Target, the oxoglutarate dehydrogenase inhibitor from Actinomycetota: MSENSGNSGSLDPQVETTSVFRADLLKEMESSAGSDASATSADNLPAGAGLLVVKRGPNAGARFLLDQETTSAGRHPESDIFLDDVTVSRRHAEFRRTEDGGYEVVDVGSLNGTYVNREPRNSQVLTTGDEIQIGKFRLVFLASPNN

Starting design, a 65-residue minibinder: SPERYIRVFRRIARRHGARVRESRRRGALYLAFESPRVRMRLIVFGQDVWVVVKDADGNEEARLL

The predicted pose of the binder on its target:
Amino acid sequence: MSENSGNSGSLDPQVETTSVFRADLLKEMESSAGSDASATSADNLPAGAGLLVVKRGPNAGARFLLDQETTSAGRHPESDIFLDDVTVSRRHAEFRRTEDGGYEVVDVGSLNGTYVNREPRNSQVLTTGDEIQIGKFRLVFLASPNN
Amino acid sequence: SPERYIRVFRRIARRHGARVRESRRRGALYLAFESPRVRMRLIVFGQDVWVVVKDADGNEEARLL
């Protein structure tokens, strides 16, 4: 029974330190204005941005903001979207801004392929509601409705 | 207000010894910094503010403030 009352931040110092560190930074930002919003919609995105929401996987509910010209996805730790599973290639796919301000997903040589709405694609221009499968991860794309 | 979030963001960057890069596009203000422990960016669009934090292990999280 002695381990139950310990410092909760010390169970695995390496892992808890990094995840607690990220959480503390987010909390510091949130508490500065008392925000408690949790968005699964794109209504608050700037023009030309997109949102990926993990629908299925260990991190279901996680959100990735697409706001750059190119956003990498893969198992490599340097990926912008880090999908840590053996079914994901180290460099699996990229989300690239299109000339008209939307996004496309491009498979960049993955072993298992990239699927959009259950069909394999080398590339695909995305629209809100599209499901992207990268390995065992299933993501939903939401485009900003703002201009 | 977005100004308060910008001040907190710059404070965090200073604490990490990092310079903030600023840019504007498509009606949004972007602030970003990188350090060995963390990469962060703030996206300000009107009154809406997103923050993105990526830790050294590559785990990223975006949040509407």

The site on the target includes a helical stretch from Thr18 to Ser32, where hydrophobic Phe21, Leu25, Leu26 and Met29 lie among charged Arg22, Glu28 and Glu30. It also takes in the loop around Asn44 to Ala47, strand residues Arg63 to Leu65 and Phe82, and acidic loop residues such as Asp67. All structures and binding changes here are computed, not measured in the lab. The starting design has no reliably modelled position on the target.

## Variant 1: R15F

Following R15F, predicted affinity for the target decreases relative to the starting design. The mutation replaces a positive charge in the binder's helix with an aromatic ring. Neither version docks convincingly, so contacts cannot explain the loss. Arg15 stays.

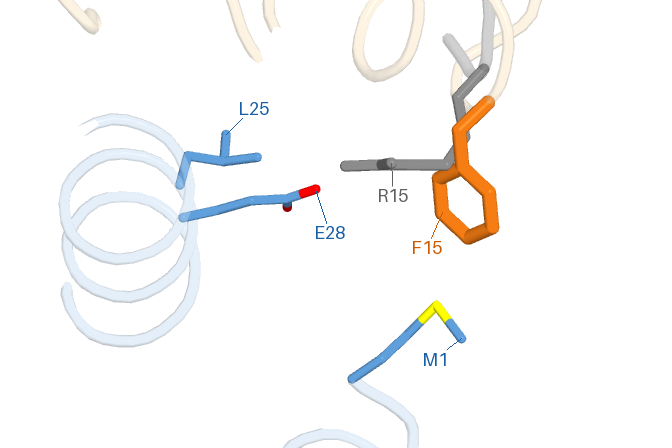
R15F near target Met1, Leu25 and Glu28, with the old side chain gray, the new one orange and target residues blue. Here and below, any dashes link polar atoms that lie close in one sampled model; some don't hold up in repeat predictions, and the text doesn't count them.

## Variant 2: L64H

After L64H, the modelled interface is plausibly as stable as before. Histidine makes this position in the binder's fifth strand more polar, but the placement on the target remains uncertain. The mutation is not kept.

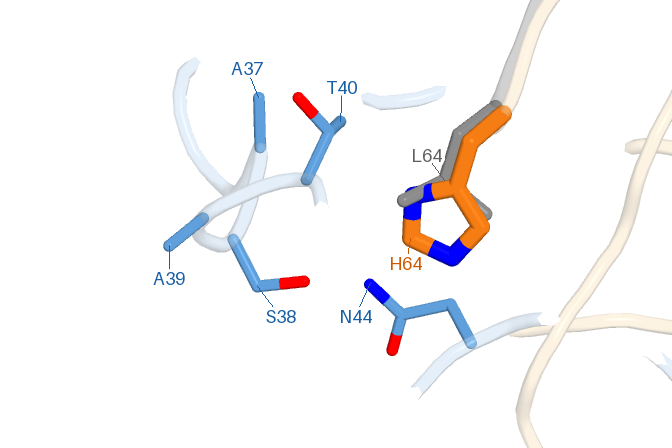
L64H with target Ala37 to Thr40 and Asn44.

## Variant 3: R15H and L42F

For R15H together with L42F, the predicted consequence for complex formation is a loss. The binder gives up its helix arginine and takes a bulkier residue in its third strand, still with no dependable pose. Both variants lacking Arg15 fare worse, which hints that it is useful, though L42F may contribute here. Both mutations are dropped.

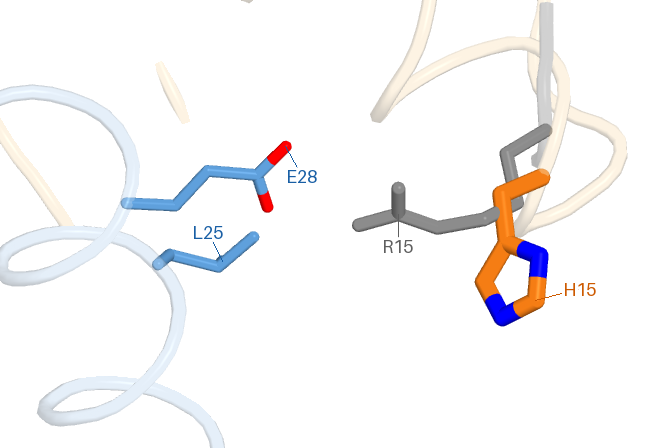
R15H with target Leu25 and Glu28.

## Variant 4: D48F

Consider D48F. Relative to the starting design, predicted affinity is neither raised nor lowered. Trading an acid for an aromatic ring in the binder's fourth strand leaves its docking unresolved, and Asp48 is retained.

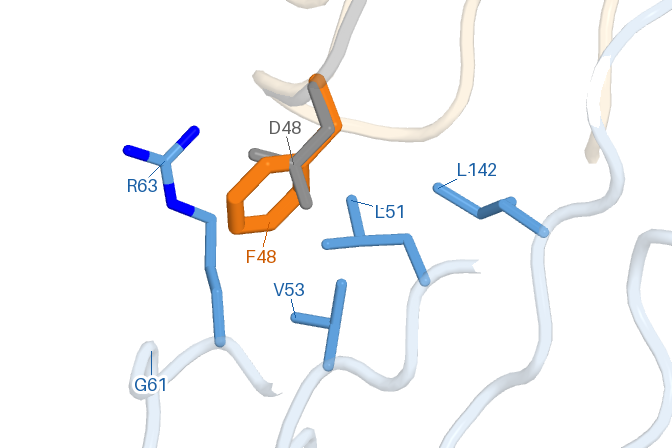
D48F, with the old binder laid onto the new pose, beside target Leu51, Val53, Gly61, Arg63 and Leu142.

## Variant 5: R25E

Modelling suggests that, upon R25E, the binder retains about the same affinity. This reverses a charge in its first strand, but with no trustworthy pose on either side of the change, little can be inferred. The starting design remains the reference.

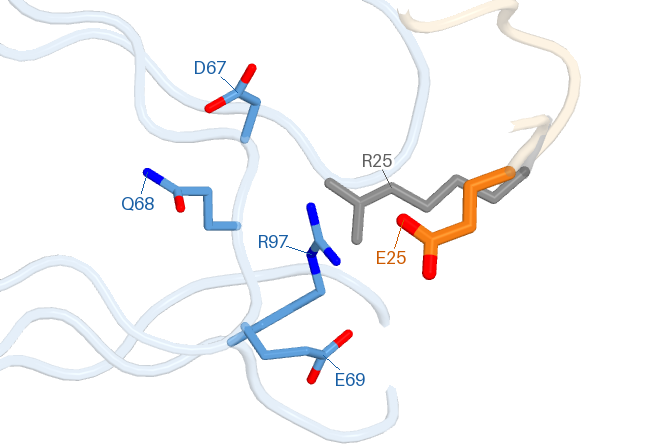
R25E with target Asp67, Gln68, Glu69 and Arg97.

## Variant 6: D55F

Following D55F, predicted affinity increases, and the binder now takes a defined position. The new ring, in its fourth strand, rests against target Phe21, Arg22 and Leu25. Covering this largely hydrophobic face of the target helix probably helps anchor the binder. This becomes the best design so far.

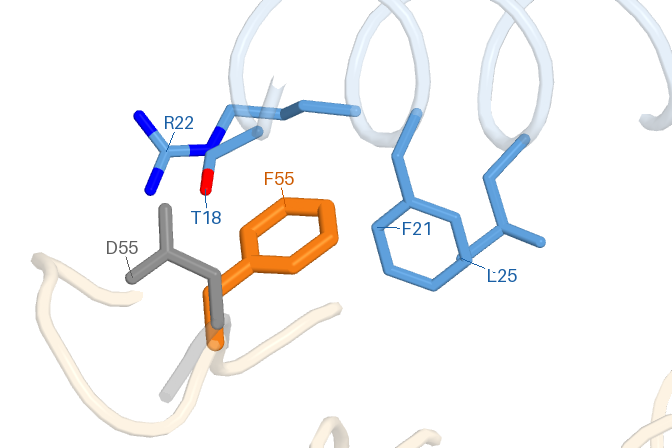
D55F with target Thr18, Phe21, Arg22 and Leu25.

## Variant 7: V8A

After V8A, the modelled interface is plausibly as stable as in the best design so far. Val8, in the binder's helix, lies against target Glu28 and Met29, whereas alanine only grazes these and Ser32. Elsewhere, binder Arg37 gains a hydrogen bond to the backbone of target Gln14, and binder Glu61 a salt bridge with target Arg22. These may offset the lost packing. The mutation is not carried forward.

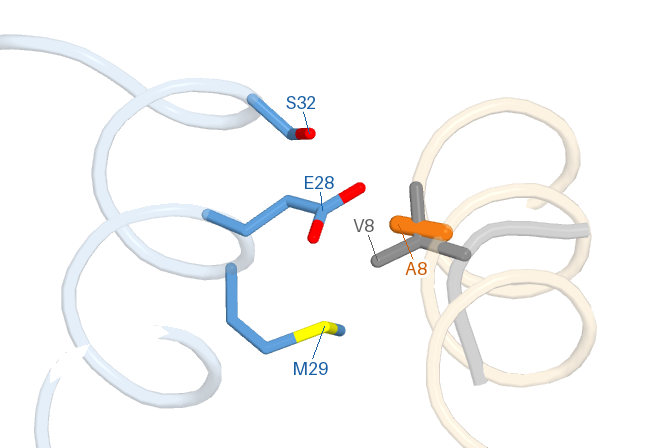
V8A with target Glu28, Met29 and Ser32.

## Variant 8: F55D and N59H

For F55D with N59H, the predicted result is a gain in binding. Back as aspartate, binder position 55 exchanges its hydrophobic contacts for packing on target Thr18 and a salt bridge with target Arg22. In the fifth strand, Asn59 touches target Phe64 and Phe82 and hydrogen-bonds to the Phe82 backbone, while histidine keeps only the packing on Phe82.

Other contacts rearrange. Binder Phe9 meets target Met29, binder Val38 takes over from Met40 against target Leu25, and binder Arg25 bonds to the backbone of target Asp67. Both mutations are kept, so this best design so far differs from the start only by N59H. Histidine is therefore enough to establish a modelled pose, and position 55 need not be aromatic.

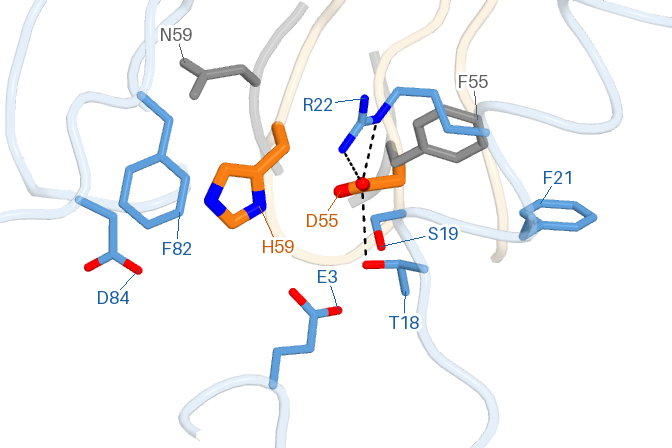
N59H and F55D with target Thr18, Ser19, Phe21, Arg22, Phe82 and Asp84.

## Variant 9: E61A

Consider E61A. Relative to the best design so far, predicted affinity is lowered, and the pose becomes uncertain. Glu61, in the binder's fifth strand, forms a salt bridge with target Arg22 and leans on target Leu26. Alanine has neither the charge nor the reach, which likely explains the loss. Glu61 stays.

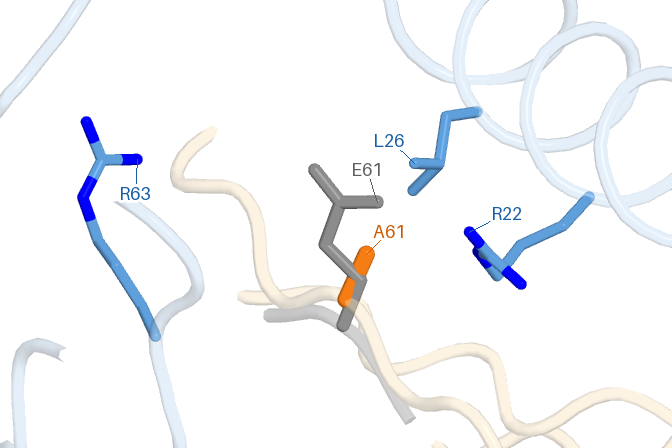
E61A with target Arg22, Leu26 and Arg63.

## Variant 10: R26Q and V53I

Modelling suggests that, upon R26Q and V53I, the binder loses a great deal of affinity, along with its defined pose. Binder Arg26 sits in a loop against target Arg97, so removing its like charge might seem helpful. Binder Val53, in the fourth strand, fits against target Arg22 and Leu26, where an extra methyl group could cause crowding. The two effects cannot be separated, and neither mutation is kept.

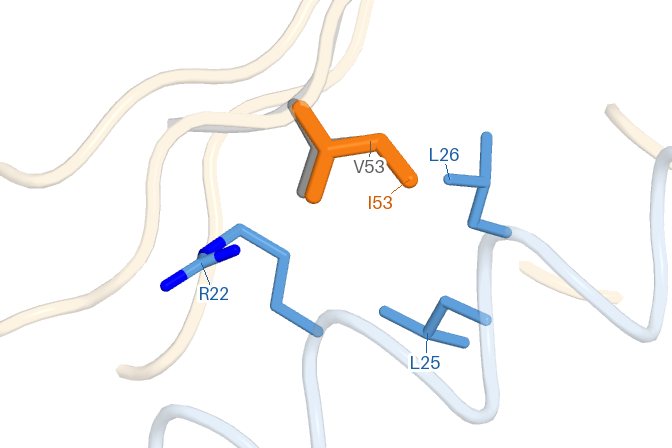
V53I with target Arg22, Leu25 and Leu26.

## Variant 11: L64Q

Following L64Q, predicted affinity increases. Binder Leu64 packs against target Ser38 and Asn44, while glutamine only brushes target Ala42, Asp43 and Asn44. Binder Phe45 shifts from target Ala47 and Asn146 to Asn44 and Leu45, and binder Arg39 loses a salt bridge with target Glu78.

These contacts do not clearly explain the gain. A flexible amide may suit this polar target loop, although polar histidine makes no difference in the undocked starting design. Gln64 joins the best design so far.

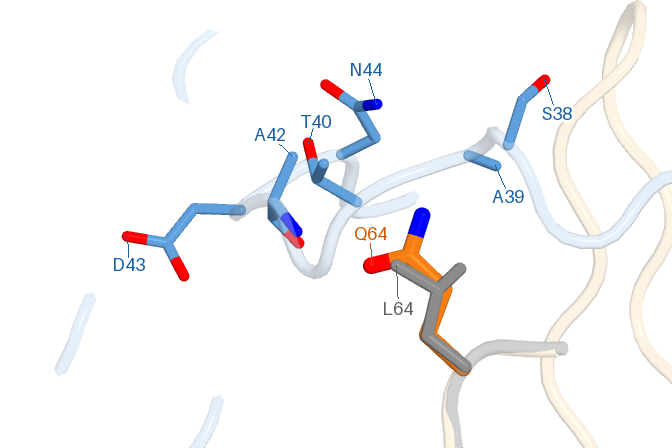
L64Q with target Ser38 to Thr40 and Ala42 to Asn44.

## Variant 12: D48I

After D48I, the modelled interface is plausibly more stable. Binder Asp48 touches and hydrogen-bonds to target Asn44. Isoleucine gives up that bond but spreads across target Asn44, Leu45 and Pro46. Binder Trp50 also reaches Pro46, and binder Phe45 returns to target Ala47 and Asn146.

Nonpolar packing seems to suit this part of the loop. Phenylalanine's lack of effect at position 48 may reflect its different shape, or the absence of a settled pose in that variant. Ile48 is carried forward.

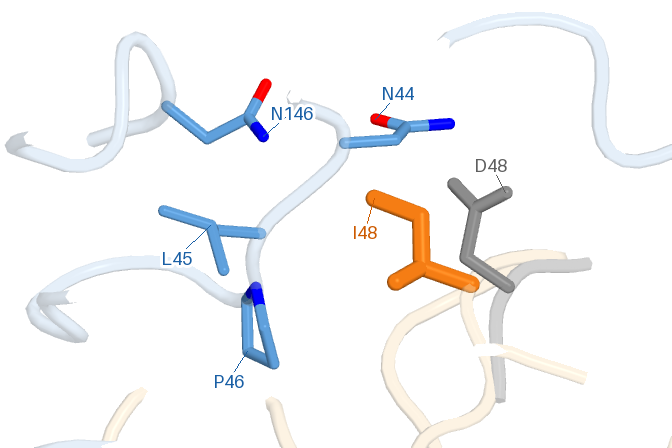
D48I with target Asn44, Leu45, Pro46 and Asn146.

## Variant 13: H16L

For H16L, the predicted consequence for complex formation is a gain. Both side chains reach from the binder's helix to target Phe21. Leucine is more hydrophobic and a better helix former, and either property could help. Meanwhile, binder Glu61 adds packing on target Arg22, and binder Arg63 loses its packing on target Glu30. Leu16 is kept.

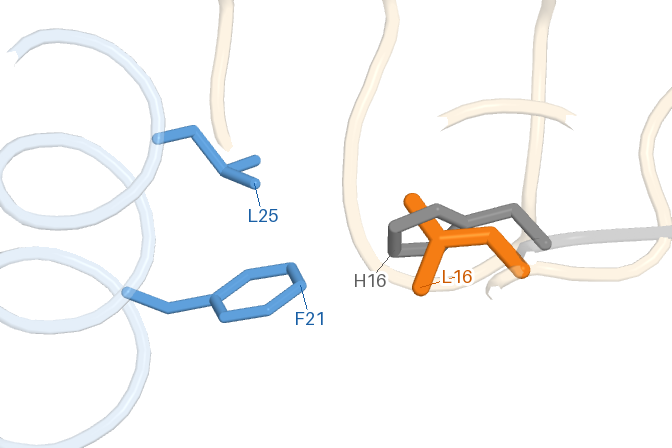
H16L with target Phe21 and Leu25.

## Variant 14: F45D

Consider F45D. Relative to the best design so far, predicted affinity is neither raised nor lowered. Phe45, in the binder's third strand, covers target Pro46 and Ala47. Aspartate still touches Pro46 and hydrogen-bonds to the Ala47 backbone, apparently an even trade. Phe45 remains.

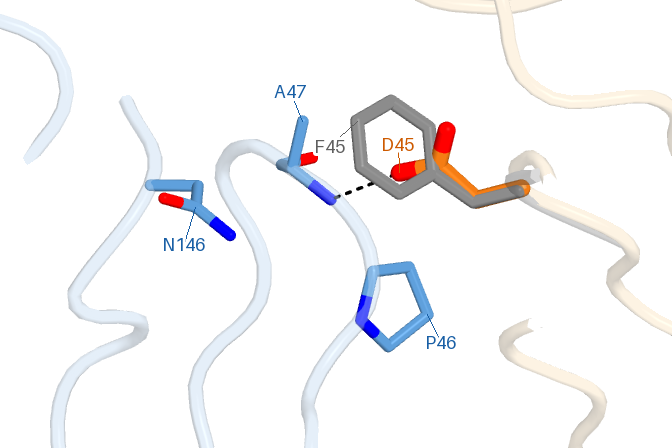
F45D with target Pro46, Ala47 and Asn146.

## Variant 15: M40E and H59F

Modelling suggests that, upon M40E and H59F, the binder loses much of its affinity, and its pose shifts. Met40, in the binder's third strand, packs against target Leu25, whereas glutamate makes only glancing contact with target Leu25 and Met29. Like histidine, binder Phe59 touches target Phe82 and makes a backbone hydrogen bond to target Arg22. Placing a charge beside hydrophobic residues is the likelier cause, but H59F is not tested alone. Both mutations are discarded.

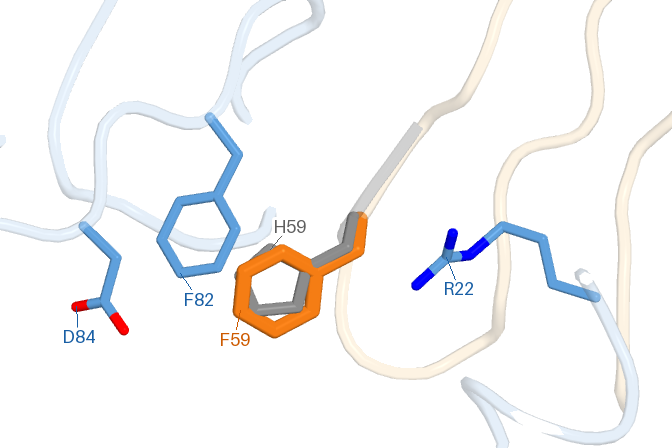
H59F with target Arg22, Phe82 and Asp84.

## Variant 16: V8A, E22R and V38A

Following V8A, E22R and V38A together, predicted affinity increases. Binder Val8 touches target Glu28, Met29 and Ser32, and alanine keeps only Met29. In the third strand, shrinking binder Val38 leaves little of its contact with target Phe21 and Leu25. Binder position 22, in the first strand, has no consistent target contact with either charge. Binder Arg63 regains packing on target Glu30, while binder Glu61 loses its packing on target Arg22.

The contacts do not account for the gain. Smaller side chains might let the target helix settle better, or the charge reversal might suit the acidic target. V8A alone is neutral in an earlier design, and no single mutation can be credited. All three are kept.

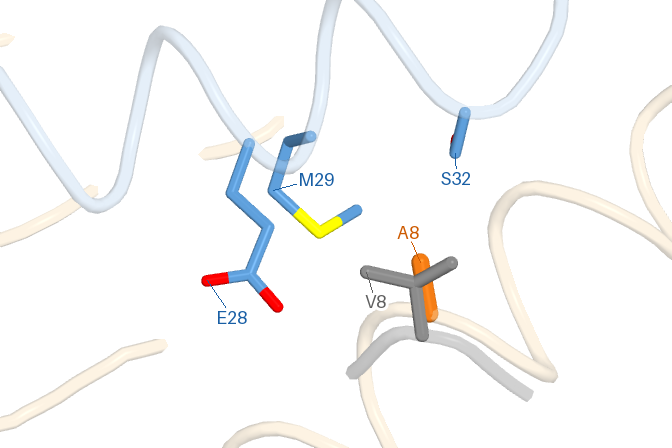
V8A with target Glu28, Met29 and Ser32.

## The final design

The best design overall is variant 16: SPERYIRAFRRIARRLGARVRRSRRRGALYLAFESPRARMRLIVFGQIVWVVVKDADGHEEARQL

It carries V8A, H16L, E22R, V38A, D48I, N59H and L64Q. It is predicted to bind far better than the start, with a confidently modelled interface.

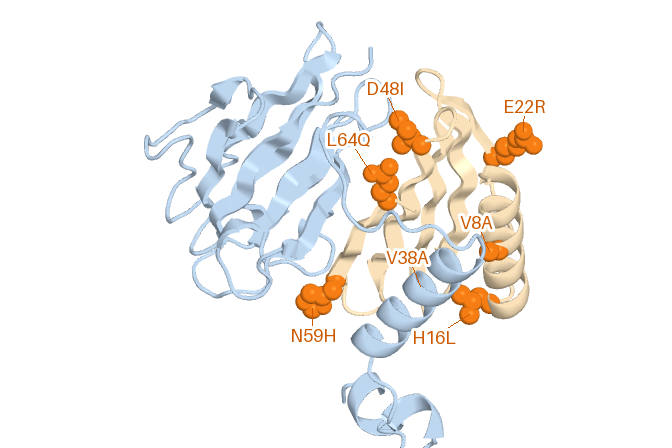
The whole final complex, with the target pale blue, the binder pale orange and side chains that differ from the start as orange spheres.

## What this target wants

The predictions favor a hydrophobic cradle for the target helix. Binder Leu16 covers Phe21, Ile12 and Met40 meet Leu25, Val53 meets Leu26, and Tyr5, Phe9 and Val51 surround Met29. Small side chains suffice at binder positions 8 and 38. Complementary charges line this patch: binder Asp55 and Glu61 pair with target Arg22, binder Arg11 and Arg15 with target Glu28, and binder Arg63 with target Glu30. Several of these contacts are seen in the model but never tested by mutation.

Beyond the helix, the predictions favor binder His59 against target Phe82, and nonpolar Ile48, alongside Trp50, on the target's Asn44 to Pro46 loop. Glutamine suits binder position 64, where it ends up hydrogen-bonded to target Thr40, while position 45 accepts either a ring or an acid.

The predictions argue against removing binder Glu61 or Arg15. A charge at position 40 and extra bulk at position 53 also look risky, though each is seen only alongside a second mutation.